# Substitutions in a minibinder against a GspH domain protein

Our target is a bacterial general secretion pathway GspH domain-containing protein.

Target sequence: MLLALAATALTADAAAQGNRWQQQVQQQLARAVVAFRAQRFARQELSRQAALNNEESETFLVTLQAGVPYSFIGVCDVDCERLALGVATATGNDIAVDQSSGALPVVAFTPTMTASYRVTVRMAACRMSPCWYGVAVLRK

Starting binder: MEEFKREVIRRLLESPDYPAAVIRLFKERGMPEDERFAFAIEFIRDMAAGAQNAASEEERALYRLLGRRMKDVVKDPEFLR

The predicted pose of the binder on its target:
């Protein structure tokens, strides 16, 4: 029966593992979301995971409700030394940014208008490209 | 909790090895790993909100410093041990 357990372990592990860096990011993001839920940011509007080379950026849109406090949190893999996270109007005017050192950017924003907003992720320092990142947008 | 948060801030600002000093404080309080992480994330969120709403650059810089230093605490290998 030891051989049968080893065989099932190999097949199950291979199917479940995928990209190690992506799984690392997935776990970090899930942990961050749980922490924000404890802070009454219980509703997740969006989560996104992708890879970026050093100094690359990507932007996506999110619809935010006026008067609602939002939290934007980024995480990235072990090779990522700095991840930047920014929120701007749909026309590109910057509202808030976290580009401090480190791999755990957090932006707080309560919109005055219900609208689409741009969220920009920049892989500001990645030791061995590409680095995986994850972003979650949470509200109260 | 206010007194605990005040002591965290003091160690972040005043301790030469602030990651170790803050981690020791979490452990001495018997704070489980998930509670440490939740505290740290809330702290970082609060500093980000404070920086966004700061009335002066001096005040904003302080919020940013505290947030950065707590991120260093979270990155320390001993944080979740």
């Amino acid at each position: 029966m030891l051989l049968a357990l080893a065989a099932t372990a190999l097949t199950a592990d291979a199917a479940a593992q995928g990209n190690r860096w992506q799984q690392q990011v997935q776990q970090q993001l899930a942990r961050a979301v749980v922490a924000f839920r404890a802070q009454r940011f219980a509703r997740q509007e969006l989560s996104r995971q992708a890879a970026l080379n050093n100094e690359e950026s990507e932007t996506f849109l999110v619809t935010l409700q006026a008067g609602v406090p939002y939290s934007f949190i980024g995480v990235c893999d072990v090779d990522c030394e700095r991840l930047a996270l920014g929120v701007a109007t749909a026309t590109g005017n910057d509202i808030a940014v976290d580009q401090s050192s480190g791999a755990l950017p957090v932006v707080a924003f309560t919109p005055t208008m219900t609208a689409s907003y741009r969220v920009t992720v920049r892989m500001a320092a990645c030791r061995m490209s590409p680095c995986w990142y994850g972003v979650a947008v949470l509200r109260k | 909790m206010e007194e605990f948060k005040r002591e965290v801030i003091r160690r972040l600002l005043e301790s030469p090895d602030y990651p170790a000093a803050v981690i020791r404080l979490f452990k001495e309080r018997g704070m489980p790993e998930d509670e440490r992480f939740a505290f740290a994330i809330e702290f970082i969120r609060d500093m980000a909100a404070g920086a966004q709403n700061a009335a002066s650059e001096e005040e904003r810089a302080l919020y940013r410093l505290l947030g950065r230093r707590m991120k260093d605490v979270v990155k320390d290998p001993e944080f979740l041990r």

Nothing here is measured by experiment: the structures and the effects on binding are all computational predictions.

## Q52I

We begin with Q52I, in binder helix 3, which ranks lower than the starting design, our first parent sequence. The glutamine hydrogen-bonds to the backbone of target I95. Isoleucine's side chain cannot do that, which may explain the drop, though the variant has no reliable pose to inspect.

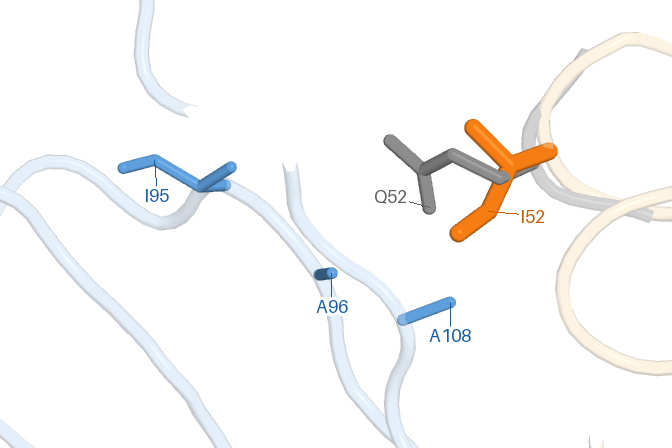
Q52I laid onto the parent's pose, with the old side chain gray, the new one orange, and target I95, A96 and A108 blue. Each close-up shows one of several predicted models, with close polar atoms joined by dashes; the text counts only contacts that most of the models share.

## A49N

A49N, one turn back along helix 3, underperforms in silico. The alanine only grazes target A108, and the asparagine variant cannot be placed with confidence. Perhaps this spot has little room for a larger, polar group.

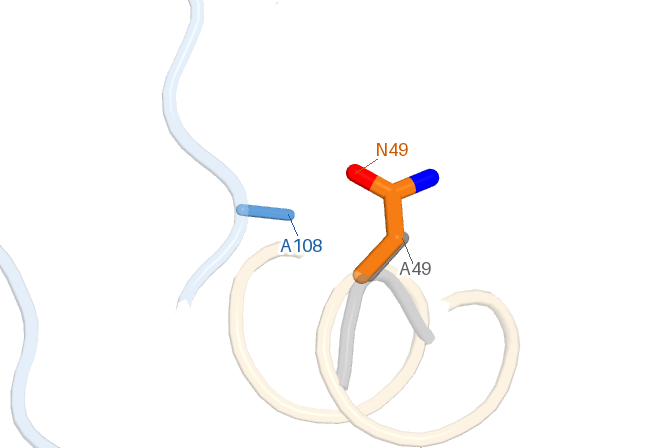
Binder A49N beside target A108.

## K71H

In helix 4, K71H ranks lower. The lysine forms a salt bridge with target D98, hydrogen-bonds to target S100 and the L104 backbone, and rests against L104. The new pose is uncertain, but histidine is shorter and mostly uncharged, so it probably cannot sustain that network.

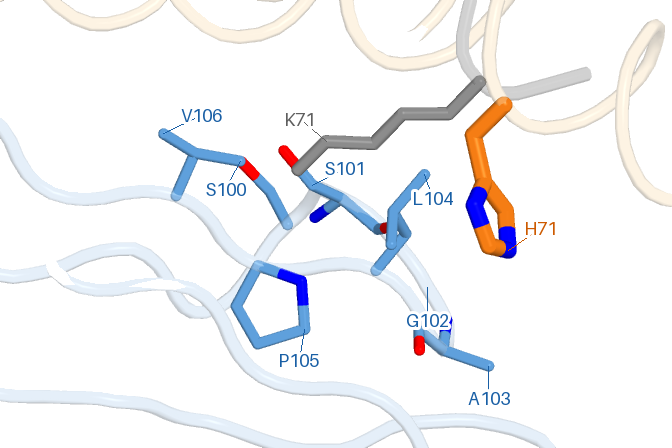
Binder K71H with target residues S100 through V106.

## F37W

F37W, in helix 3, ranks about level with the parent sequence and is not kept. The phenylalanine lies against target R31, A32 and A35. Without a dependable pose for tryptophan, contacts cannot tell us why the larger ring makes so little difference.

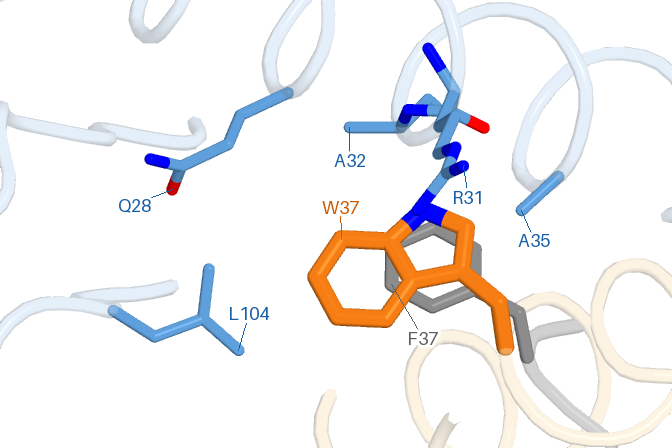
Binder F37W among target Q28, R31, A32, A35 and L104.

## Q52N

Q52N outperforms the parent sequence in silico. The side chain keeps its amide but loses a methylene, and its hydrogen bond moves from the backbone of target I95 to that of target A108, in a strand. The shorter reach plausibly suits this backbone partner. This variant becomes the parent sequence.

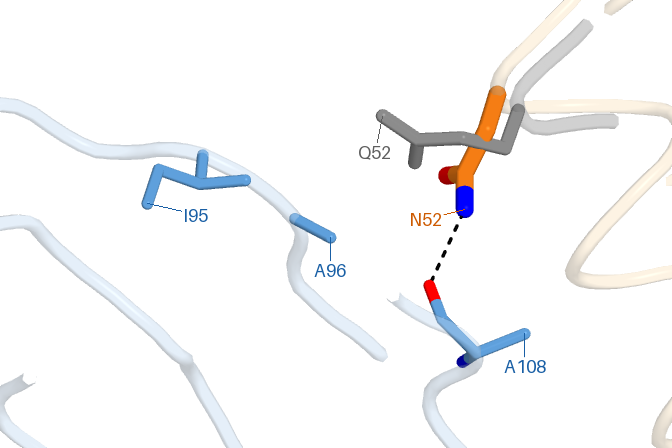
Binder Q52N with target I95, A96 and A108.

## R68Y

With R68Y, in helix 4, the design ranks far lower. The arginine leans on S100 in a target loop, while the tyrosine variant has no trustworthy pose. A rigid ring may fit this polar loop less well than a flexible, charged chain.

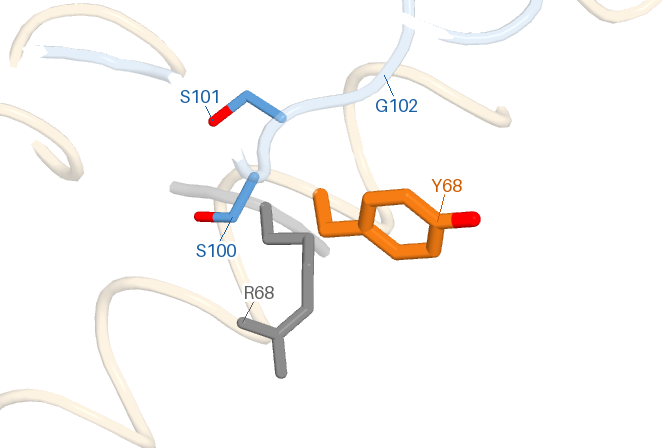
Binder R68Y near target S100, S101 and G102.

## I41L

I41L, in helix 3, ranks higher. Isoleucine touches A35 and F36 on a target helix, and leucine keeps those contacts while also reaching target A32. Nearby, binder A38 gains a backbone hydrogen bond to target Q39. Moving the side-chain branch outward seems to let the helices fit more snugly. We carry L41 forward alongside N52.

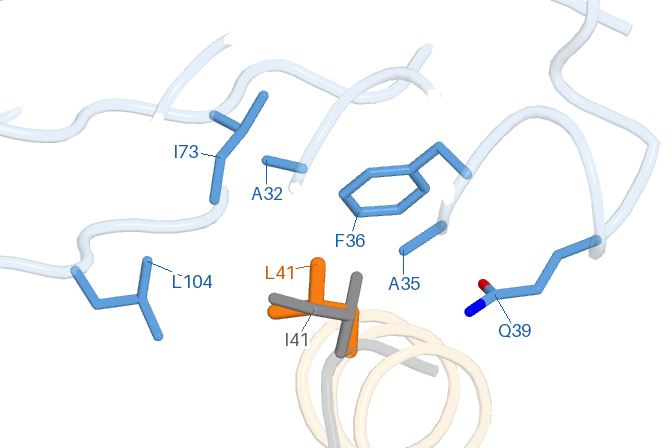
Binder I41L among target A32, A35, F36, Q39, I73 and L104.

## R45D

R45D, in the middle of helix 3, underperforms by a wide margin in silico. The arginine lies against target F36, F41, S71, V106 and A108, and hydrogen-bonds to target S71 and the Y70 backbone. Aspartate yields no reliable pose. Short and oppositely charged, it is unlikely to replace either the packing or the hydrogen bonding.

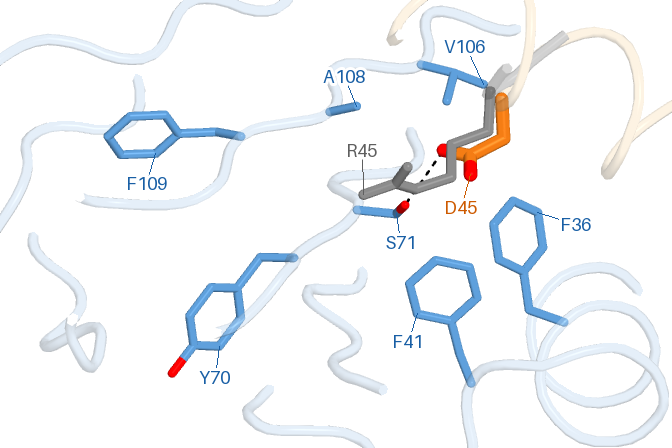
Binder R45D with target F36, F41, Y70, S71, V106, A108 and F109.

## Y18W

Y18W leaves the ranking essentially unchanged. Neither aromatic side chain at this helix 2 position makes a persistent contact with the target, which fits a neutral result. The parent sequence keeps its tyrosine.

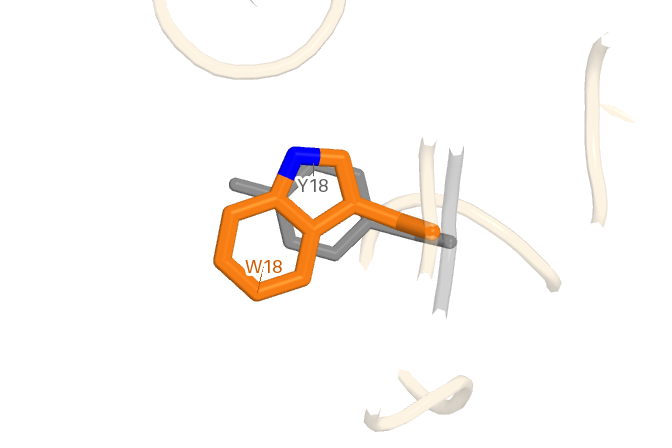
Binder Y18W, with no target residue close enough to draw.

## N52Y

N52Y ranks far below the parent sequence. Tyrosine does find packing, against target I95, A96 and F109, but asparagine's hydrogen bond to the target A108 backbone is gone. So is the bond from the backbone of binder A38 to target Q39, several turns away. The bulky ring may shift the whole helix, at a cost its new packing cannot repay. N52 stays.

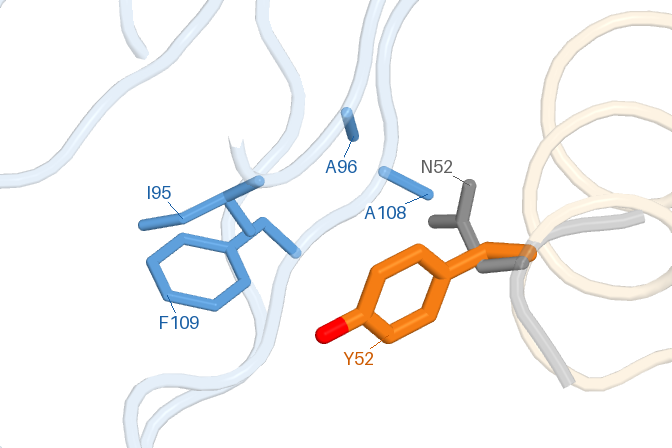
Binder N52Y with target I95, A96, A108 and F109.

## G67A

G67A, in helix 4, roughly ties with the parent sequence. Neither residue steadily engages the target. Alanine generally stabilizes a helix better than glycine, but no benefit shows here, and the substitution is left behind.

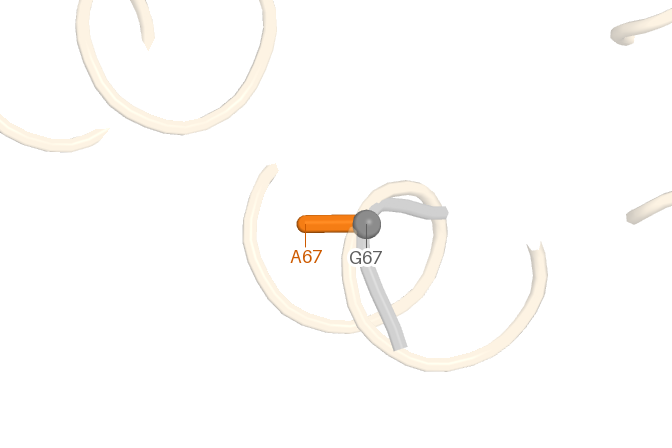
Binder G67A, with no target residue near enough to show.

## R45T

For R45T, the rank is much lower. Arginine stretches across a hydrophobic patch to hydrogen-bond with target Y70 and S71, whereas the threonine variant's placement is unresolved. Threonine brings no negative charge, so the likely problem it shares with aspartate is the loss of arginine's length and guanidinium group.

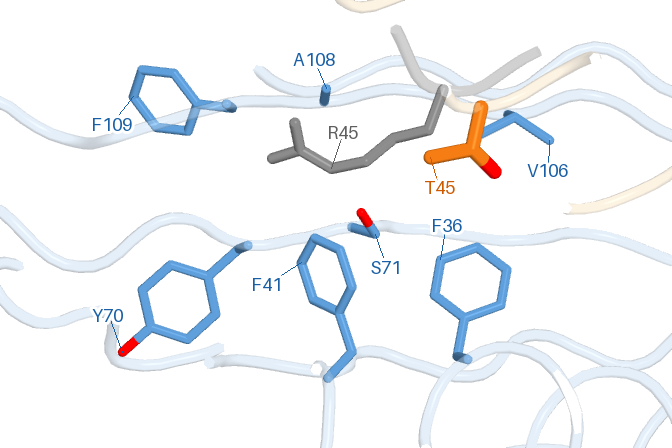
Binder R45T with target F36, F41, Y70, S71, V106, A108 and F109.

## E42G

E42G, in helix 3, strongly outperforms the parent sequence in silico. The glutamate presses against target Q39 and makes a backbone hydrogen bond to it. Glycine merely brushes Q39, and binder F37 also loses contact with target A32. These losses do not explain the gain. One possibility is that glutamate's bulk or charge carries a cost this close to the target helix. G42 joins L41 and N52 in the parent sequence.

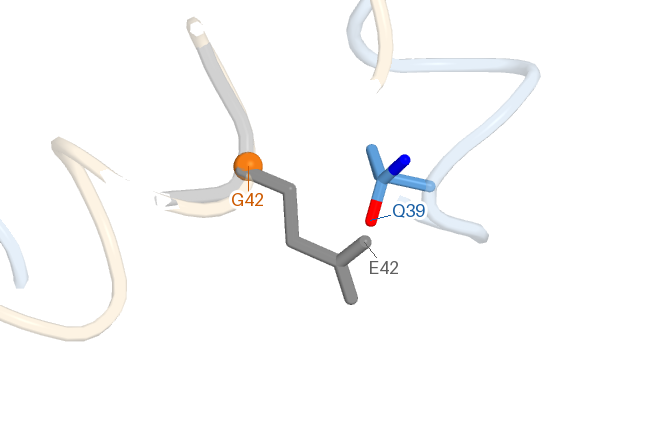
Binder E42G beside target Q39.

## E33S

Early in helix 3, E33S ranks about the same as the parent sequence. Glutamate has only a glancing contact with target R31, and serine has no lasting contact at all. Despite their opposite charges, glutamate and arginine apparently gain little from each other here. We keep E33.

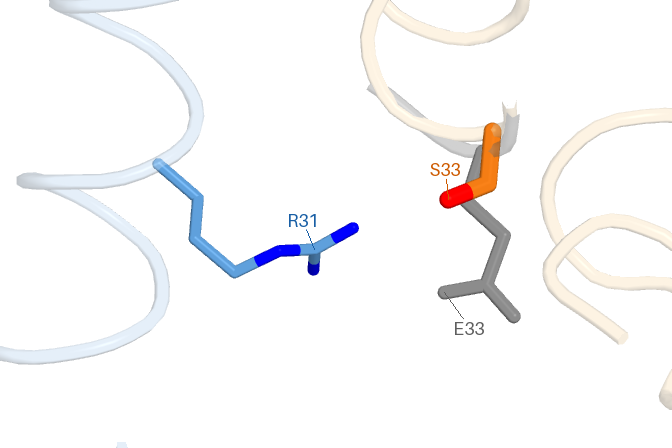
Binder E33S near target R31.

## A38M

A38M, also in helix 3, underperforms heavily in silico. The alanine sits against target A35 and makes a backbone hydrogen bond to target Q39. Methionine preserves both and adds contact with the target's own A38, so the contacts alone do not account for the fall. A long side chain may be hard to accommodate where the helices approach closely. The alanine is retained.

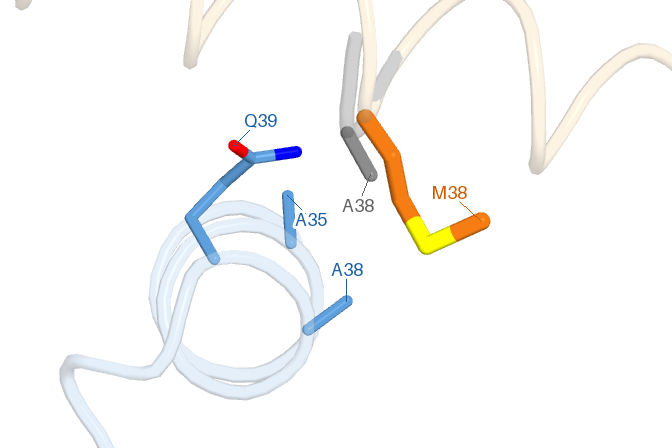
Binder A38M with target A35, A38 and Q39.

## R45I

R45I ranks far lower than the parent sequence. Arginine's neighbors, target F36, F41, V106 and A108, are hydrophobic, yet isoleucine produces no convincing pose. It is shorter, and its side chain cannot hydrogen-bond to target Y70 or S71. Taken with aspartate and threonine, this suggests that the site needs a long chain with a polar tip.

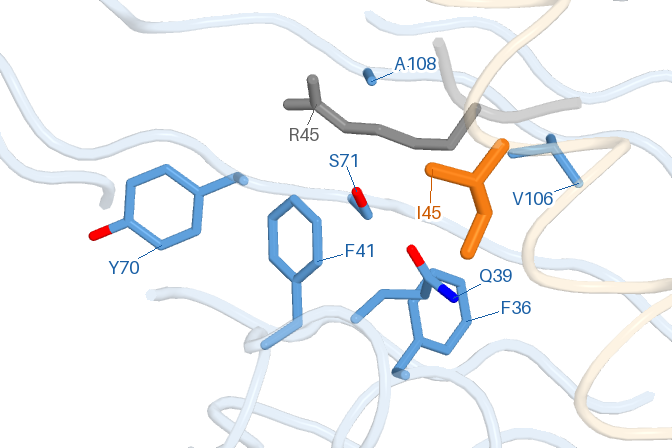
Binder R45I with target F36, Q39, F41, Y70, S71, V106 and A108.

## I41L/E42G/Q52N

The best design overall carries I41L/E42G/Q52N. It ranks far higher than the start, and its interface is predicted with confidence.

Final binder: MEEFKREVIRRLLESPDYPAAVIRLFKERGMPEDERFAFALGFIRDMAAGANNAASEEERALYRLLGRRMKDVVKDPEFLR

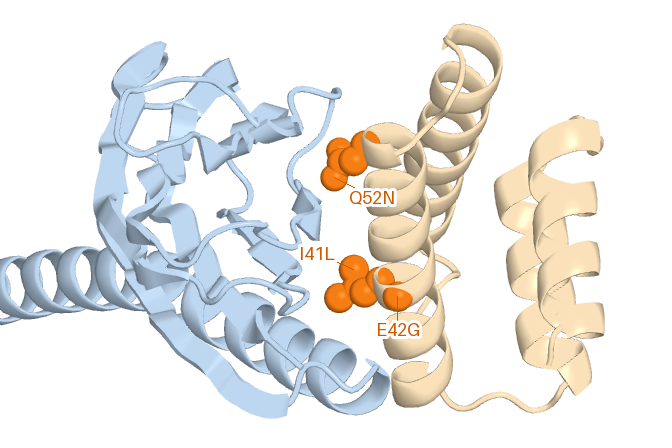
The whole final complex, with the target pale blue, the binder pale orange, and side chains that differ from the start as orange spheres.

So what does this target want? The predictions favor an interface carried by binder helix 3. Hydrophobic F37 and L41 cover the target helix around A35, with leucine preferred to isoleucine at 41, while binder I44 meets target V106. Facing target Q39, small residues fare best: alanine at binder position 38 and glycine at 42.

The favored polar side chains appear to be those with suitable reach. Binder R45 spans the hydrophobic patch to target Y70 and S71, and the short amide of binder N52 meets the target A108 backbone. From helix 4, K71 pairs with target D98 and hydrogen-bonds to the adjoining loop.

In the binder, the predictions argue against shortening R45 or K71, putting isoleucine or tyrosine at 52, or introducing methionine at 38, asparagine at 49 or tyrosine at 68. Extra contact alone is no guarantee of better predicted binding.